# Tuning a minibinder against a Mesorhizobium repeat protein

An isoleucine sits in a loop at the very start of the target chain, an oily side chain just ahead of a helix bearing tyrosines and aspartates. The target is a tetratricopeptide repeat protein, or possibly one domain of it, from an unclassified Mesorhizobium. The binder is a helical miniprotein of 92 residues.

Target sequence: MTIGDYDGAIADYDKAIGLSPGVAKMRVDRGIVWMAKGDAKRAPADFDMAIQIDRNSPGGYFGRGLVQARAGDHDGAIANFNHAIKLYPNYADAYTFRGRSWEAKGNHKRAEADRKRALSLGAN

Starting binder: SEEEARRAREAVLRMLAEVKREFLRRFPLSEALIRTVFRGFHRATREARTAEEVVEVARAAVRELRRVFEDYEAVARVIDELERRVEELARQ

Structure prediction before any mutation:
């Protein structure tokens, strides 16, 4: 049983984006909800548009990295997570998923460092 | 009874509010995702008619949190503690 309000959230974002199409955060948020709902095919367009709207959107780069990691492109994912971290150094999510991409590439030392950083940020 | 269901709903809603606050504090840039899942949990809990249904909704919420946040080691203990509290409620 899936009880999170994914369809309701998507509908709300569709409406909000229609009323205010220039808000990068709304597209980041919709893209992440698509990913969590398990429908990742719609998310890339949202993350790409968020970055076009705001080149300094850490969420846009994080989201693009998630799409790339899910597709097995761990080099591209790490580059985007690096960008998100540069924009927001305390971005626990970006460290978490960069660490998973390092693990997928067999770089256990960097994966462990990212895991520790993410835990430190989540504990605070 | 209706009283048992009401008490169970209040207890679970309180637990969920506490867990939501912990998630928001730790992952402020994931606010949309956190609010999306917890809005559904809150609604399903309020709509449950019996204490047994309330517990089953809470168990489903724990399973969904584990799925959605499976890669988030920082909140694994928060989810585990929620599960312990839900199972304690189930024994009442």
């Amino acid at each position: 049983m899936t009880i999170g309000d994914y369809d309701g959230a998507i509908a709300d974002y569709d409406k909000a984006i229609g009323l205010s199409p220039g808000v990068a955060k709304m597209r980041v948020d919709r893209g992440i909800v698509w990913m969590a709902k398990g429908d990742a095919k719609r998310a890339p367009a949202d993350f790409d548009m968020a970055i076009q709207i705001d080149r300094n959107s850490p969420g846009g780069y994080f989201g693009r990295g998630l799409v790339q990691a899910r597709a097995g492109d761990h080099d591209g994912a790490i580059a985007n997570f690096n960008h998100a971290i540069k924009l927001y150094p305390n971005y626990a999510d970006a460290y978490t998923f960069r660490g998973r991409s390092w693990e997928a590439k067999g770089n256990h030392k960097r994966a462990e460092a990212d895991r520790k950083r993410a835990l430190s940020l989540g504990a605070n | 009874s209706e009283e048992e269901a009401r008490r169970a709903r209040e207890a679970v809603l309180r637990m969920l509010a506490e867990v939501k606050r912990e998630f928001l504090r730790r992952f402020p840039l994931s606010e949309a995702l956190i609010r999306t899942v917890f809005r559904g949990f809150h609604r399903a809990t309020r709509e449950a008619r019996t204490a047994e249904e309330v517990v089953e909704v809470a168990r489903a919420a724990v399973r969904e949190l584990r799925r959605v946040f499976e890669d988030y080691e920082a909140v694994a203990r928060v989810i585990d503690e929620l599960e312990r509290r839900v199972e304690e409620l189930a024994r009442q």

All structures and effects here are computed predictions, and real binding may differ. Each variant makes one substitution in the incumbent, the best design so far, and is compared with it.

1. Glutamate 64 to glutamine. In the binder's third helix, Glu64 packs against the target's Thr2 and Tyr6 and hydrogen bonds to Tyr6 and the backbone of Ile3 and Gly4. The substitution is predicted to weaken binding greatly. Gln64 retains only the Thr2 and Ile3 contacts, and the binder's Ala44 and Arg67 lose their partners. A carboxylate accepts hydrogen bonds on both oxygens, which probably suits this cluster of donors better than an amide does.

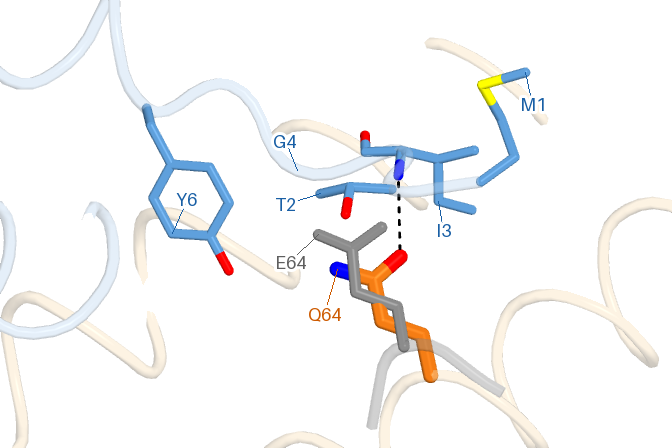
Glutamate 64 to glutamine near target Thr2, Ile3, Gly4 and Tyr6, with the old side chain gray, the new one orange and target residues blue. The close-ups each come from a single predicted structure, whose polar contacts are dashed; some don't hold up in repeat predictions, and the text doesn't count them.

2. Glycine 40 to arginine. Gly40, in the binder's second helix, just grazes target Ile3, Gly4 and Asp5. Arginine is expected to reduce affinity sharply. No reliable bound arrangement emerges, so its contacts are unknown, but there may be no room for a long side chain so near the target's backbone.

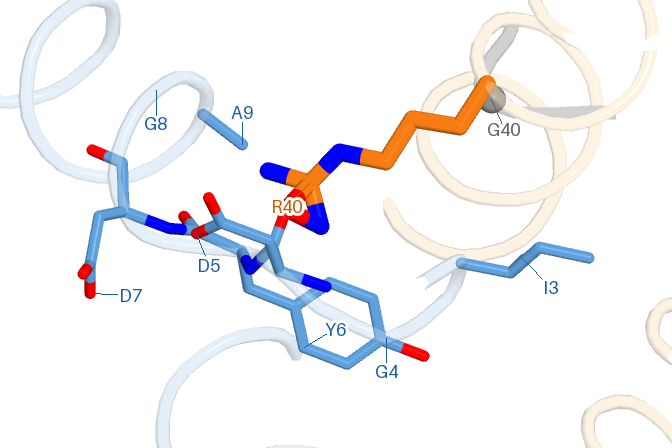
Glycine 40 to arginine beside the target stretch from Ile3 to Ala9.

3. Arginine 26 to tyrosine. From the binder's first helix, Arg26 rests against target Gly122. Predicted affinity is essentially unchanged, and the incumbent stays. Tyrosine touches the same glycine, while binder Ala32 gains a contact with target Tyr13 and binder Arg67 loses its hydrogen bond. The positive charge seems dispensable here.

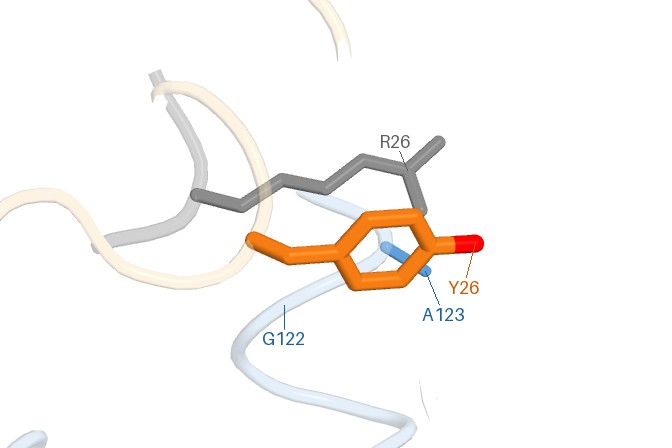
Arginine 26 to tyrosine near target Gly122 and Ala123.

4. Leucine 29 to glutamate. Leu29 lies in the loop after the binder's first helix, against target Tyr88 and Tyr91. This variant is predicted to strengthen binding and becomes the incumbent. Glu29 still packs on both rings and adds a hydrogen bond to Tyr88, although it brings a like charge near target Asp93. A polar side chain may suit this spot better than a purely oily one.

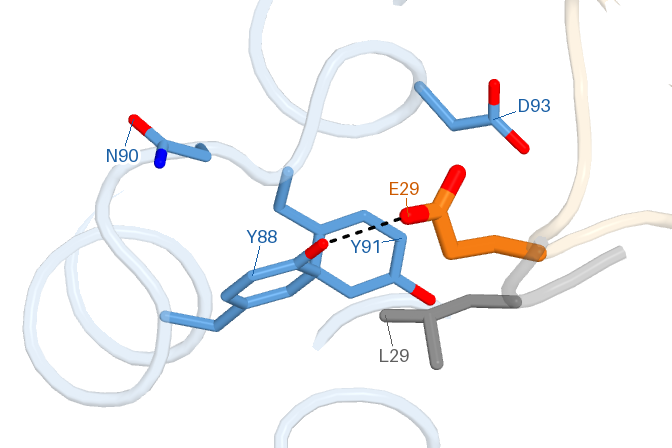
Leucine 29 to glutamate near target Tyr88, Tyr91 and Asp93.

5. Alanine 74 to serine. Ala74, in the binder's fourth helix, makes only glancing contact with target Leu119. Serine is expected to reduce affinity. The contact remains just as light and offers no explanation, though serine's lower helix propensity could contribute.

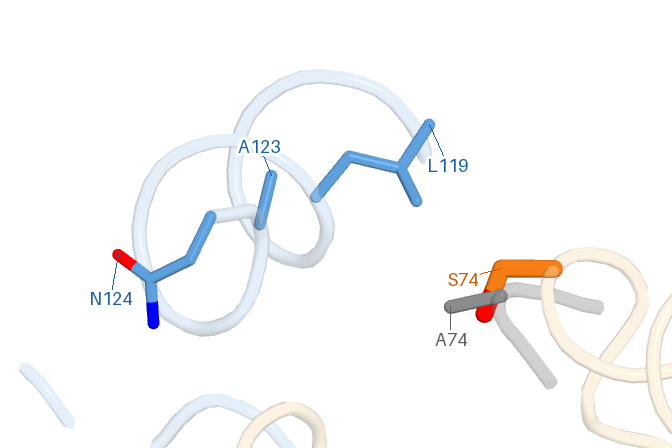
Alanine 74 to serine near target Leu119, Ala123 and Asn124.

6. Threonine 36 to serine. Thr36, in the binder's second helix, packs against target Asp5, Tyr6 and Ala9 and shares a backbone-to-backbone hydrogen bond with Asp5. The change is predicted to weaken binding substantially. The hydrogen bond survives but the packing disappears, and a new contact between binder Ala32 and target Tyr13 does not compensate. Threonine's methyl group apparently fills a space that serine leaves empty.

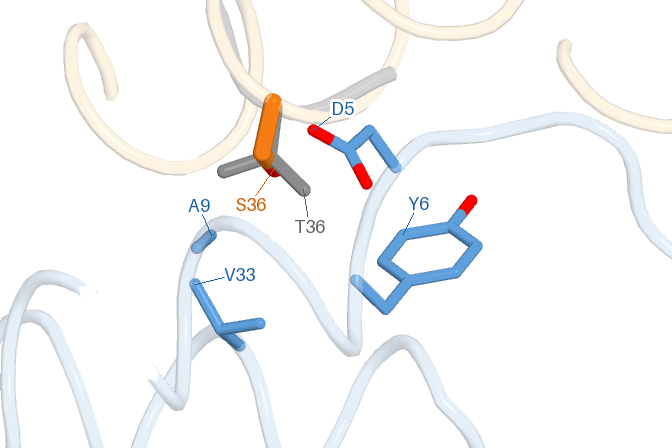
Threonine 36 to serine among target Asp5, Tyr6, Ala9 and Val33.

7. Glutamate 29 to asparagine. The incumbent's Glu29 touches target Tyr88 and Tyr91, hydrogen bonds to the former and sits near Asp93. Asparagine is expected to leave affinity about level, so glutamate stays. Asn29 touches only Tyr91, but also removes the like-charge pairing. These effects may cancel, or polarity may matter more than any particular bond.

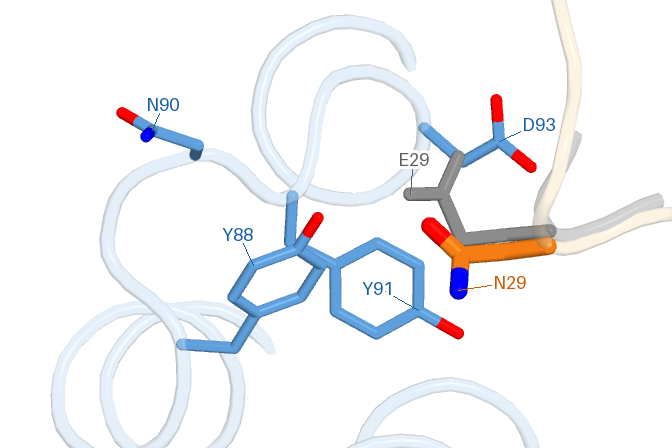
Glutamate 29 to asparagine near target Tyr88, Tyr91 and Asp93.

8. Aspartate 71 to glutamate. In the loop before the binder's fourth helix, Asp71 packs against target Phe97 and Arg100. The longer acid is predicted to weaken binding. Glu71 keeps both contacts and forms a salt bridge with Arg100, as aspartate does in some of the models. The contacts do not account for the loss; perhaps the shorter side chain fits the loop better.

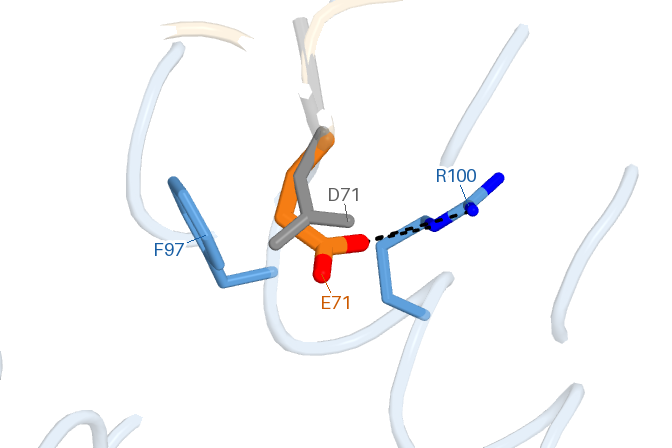
Aspartate 71 to glutamate beside target Phe97 and Arg100.

9. Glutamate 56 to asparagine. Glu56, in the binder's third helix, has no consistent contact with the target. Predicted binding holds steady, and the substitution is not kept. Asn56 has no lasting partner either, and a new contact between binder Phe27 and target Asp93 brings no evident benefit.

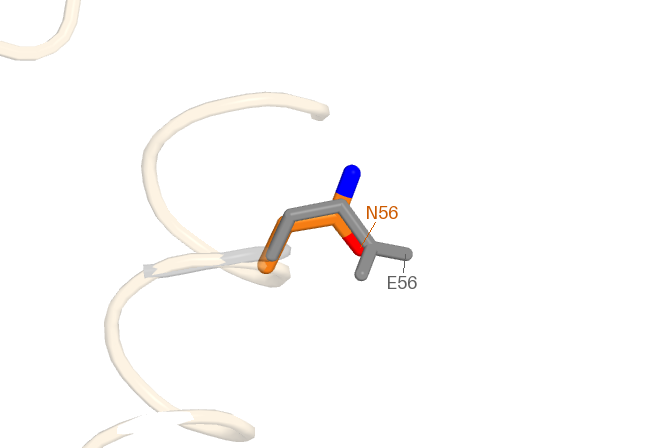
Glutamate 56 to asparagine, with no target residue close enough to draw.

10. Valine 37 to asparagine. Val37 packs against target Tyr6 from the binder's second helix. A drop in affinity is expected. Asn37 packs on Tyr6 and hydrogen bonds to it, and binder Arg39 gains a bond to the backbone of target Gly8. However, binder Glu64 loses hold of Tyr6, and Arg67 loses its bond to the backbone of target Ala36. The new amide plausibly competes with Glu64 for the tyrosine.

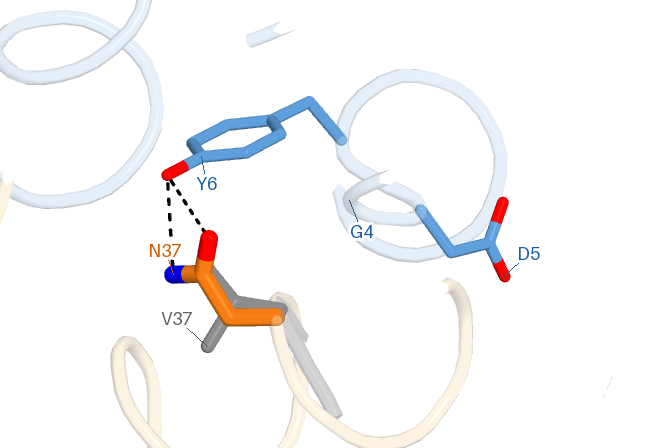
Valine 37 to asparagine near target Gly4, Asp5 and Tyr6.

11. Aspartate 71 to glutamine. Binder Asp71, which lies against target Phe97 and Arg100, is this time exchanged for a neutral amide. The variant is predicted to weaken binding. Gln71 preserves the packing and hydrogen bonds to Arg100 through both side chain and backbone. Since glutamate also falls short, the shared extra length is a likelier cause than charge alone.

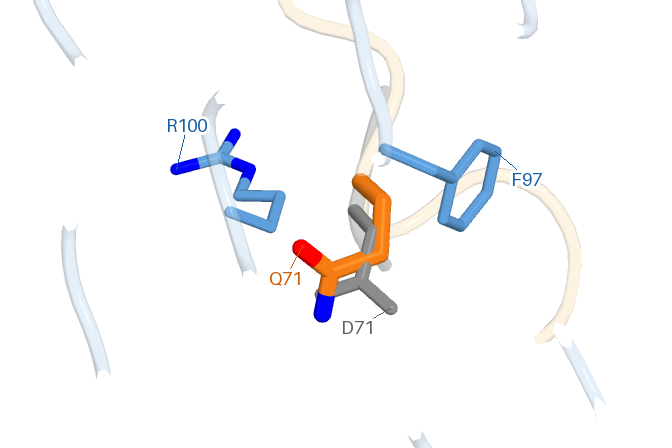
Aspartate 71 to glutamine beside target Phe97 and Arg100.

12. Glutamate 64 to histidine. Binder Glu64 contacts target Thr2 and hydrogen bonds to Tyr6 and the backbone of Ile3 and Gly4. Histidine is expected to reduce affinity severely. The complex cannot be placed with confidence, so no new contacts can be read. Like glutamine, histidine lacks the carboxylate that this site appears to need.

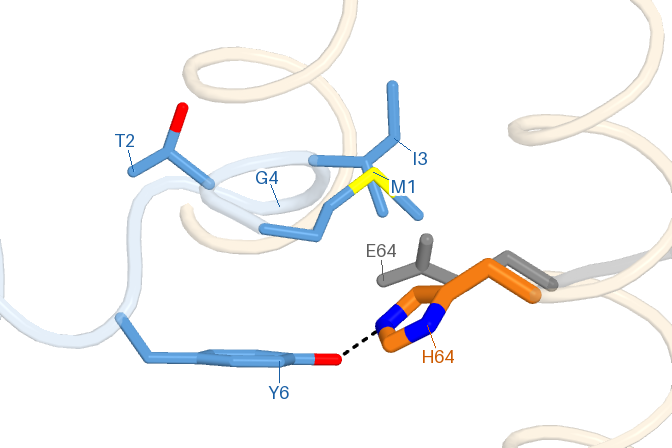
Glutamate 64 to histidine near target Thr2, Ile3, Gly4 and Tyr6.

13. Alanine 44 to leucine. Ala44, in the binder's second helix, packs against target Ile3. The larger side chain is predicted to weaken binding greatly. Leu44 still touches Ile3, but binder Glu64 loses its hydrogen bonds to the backbone of Ile3 and Gly4, and binder Glu29 is no longer close to target Asp93. The added bulk probably pushes the target's opening loop out of position.

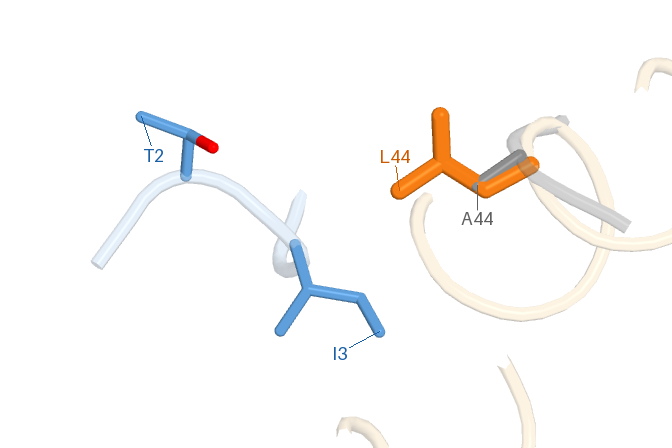
Alanine 44 to leucine beside target Thr2 and Ile3.

14. Phenylalanine 27 to leucine. Phe27, in the loop after the binder's first helix, only brushes target Asp93. Leucine is expected to enhance affinity, and this variant takes over as the incumbent. Leu27 is just as lightly engaged, so the contacts leave the gain unexplained. A smaller side chain might let the loop settle more comfortably.

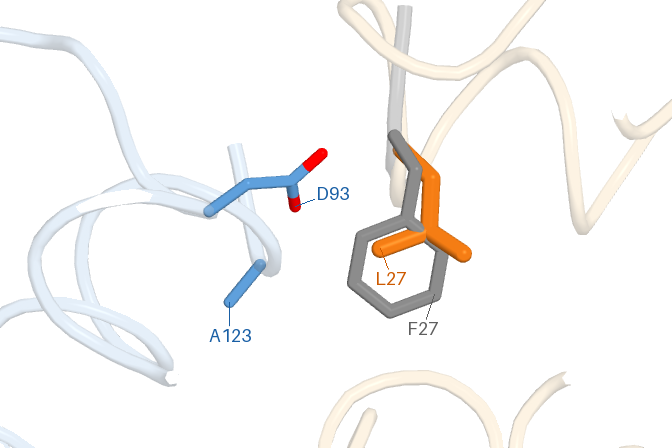
Phenylalanine 27 to leucine near target Asp93 and Ala123.

15. Serine 30 to glutamine. In the same binder loop, Ser30 hydrogen bonds to target Asp93. No appreciable change in affinity is predicted, and serine is retained. Gln30 keeps the bond and adds some packing on Asp93, suggesting that either polar side chain can serve.

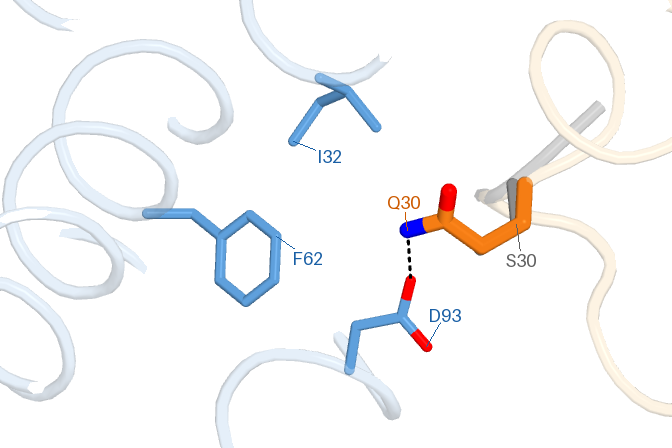
Serine 30 to glutamine near target Ile32, Phe62 and Asp93.

16. Arginine 39 to leucine. Arg39, in the binder's second helix, packs on target Asp5 and forms salt bridges with Asp5 and Asp12. Leucine is expected to reduce affinity. It keeps the packing but cannot pair with either acid, which is the likely cost.

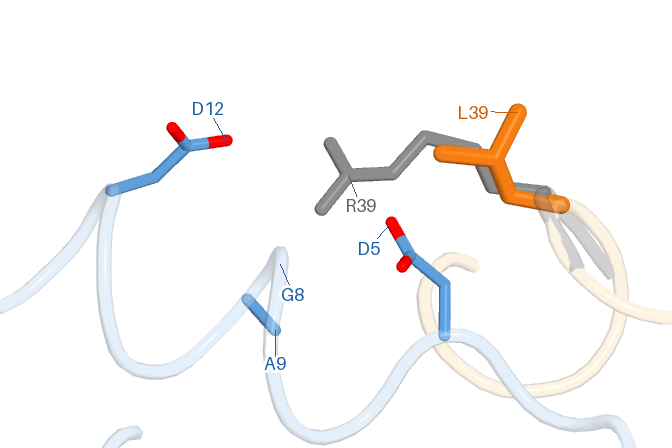
Arginine 39 to leucine near target Asp5, Gly8, Ala9 and Asp12.

17. Glutamate 4 to alanine. Glu4, early in the binder's first helix, makes no regular contact with the target. Predicted affinity stays about the same, and the incumbent stands. Ala4 is likewise disengaged, consistent with a position outside the interface.

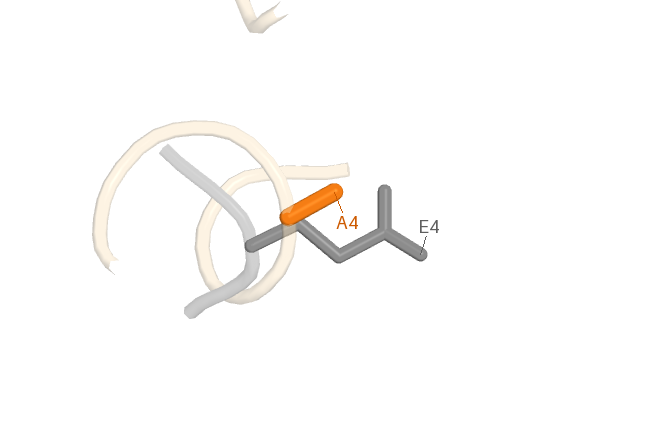
Glutamate 4 to alanine, with no target residue near enough to show.

The best design carries leucine 29 to glutamate and phenylalanine 27 to leucine. Together they are predicted to strengthen binding greatly over the start, and the interface is modelled with confidence. Binder Glu29 still packs on target Tyr88 and Tyr91, though without its earlier hydrogen bond.

Final binder: SEEEARRAREAVLRMLAEVKREFLRRLPESEALIRTVFRGFHRATREARTAEEVVEVARAAVRELRRVFEDYEAVARVIDELERRVEELARQ

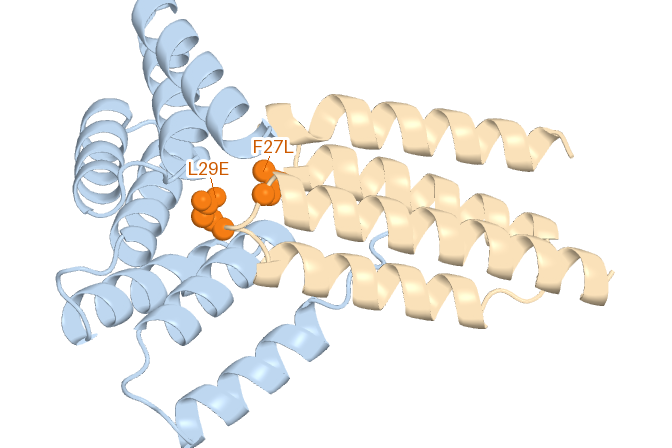
The final complex, with the target pale blue, the binder pale orange and the side chains that differ from the start as orange spheres.

The predictions favor a binder that fits closely around the target's first residues. That means glutamate at binder position 64 for Tyr6 and the backbone of Ile3 and Gly4, threonine at 36 against Asp5, Tyr6 and Ala9, and nonpolar valine at 37 beside Tyr6. Glycine at 40 and alanine at 44 keep the approach tight, while arginine at 39 meets the target's Asp5 and Asp12.

Farther along, the models prefer a short aspartate at binder position 71 facing target Phe97 and Arg100, a polar residue at 29 beside Tyr88 and Tyr91, and leucine over phenylalanine at 27. Serine or glutamine at 30 can pair with target Asp93. They argue against adding bulk at 40 or 44, trimming Thr36, removing the charge at 39 or 64, lengthening residue 71, and placing asparagine at 37 or serine at 74.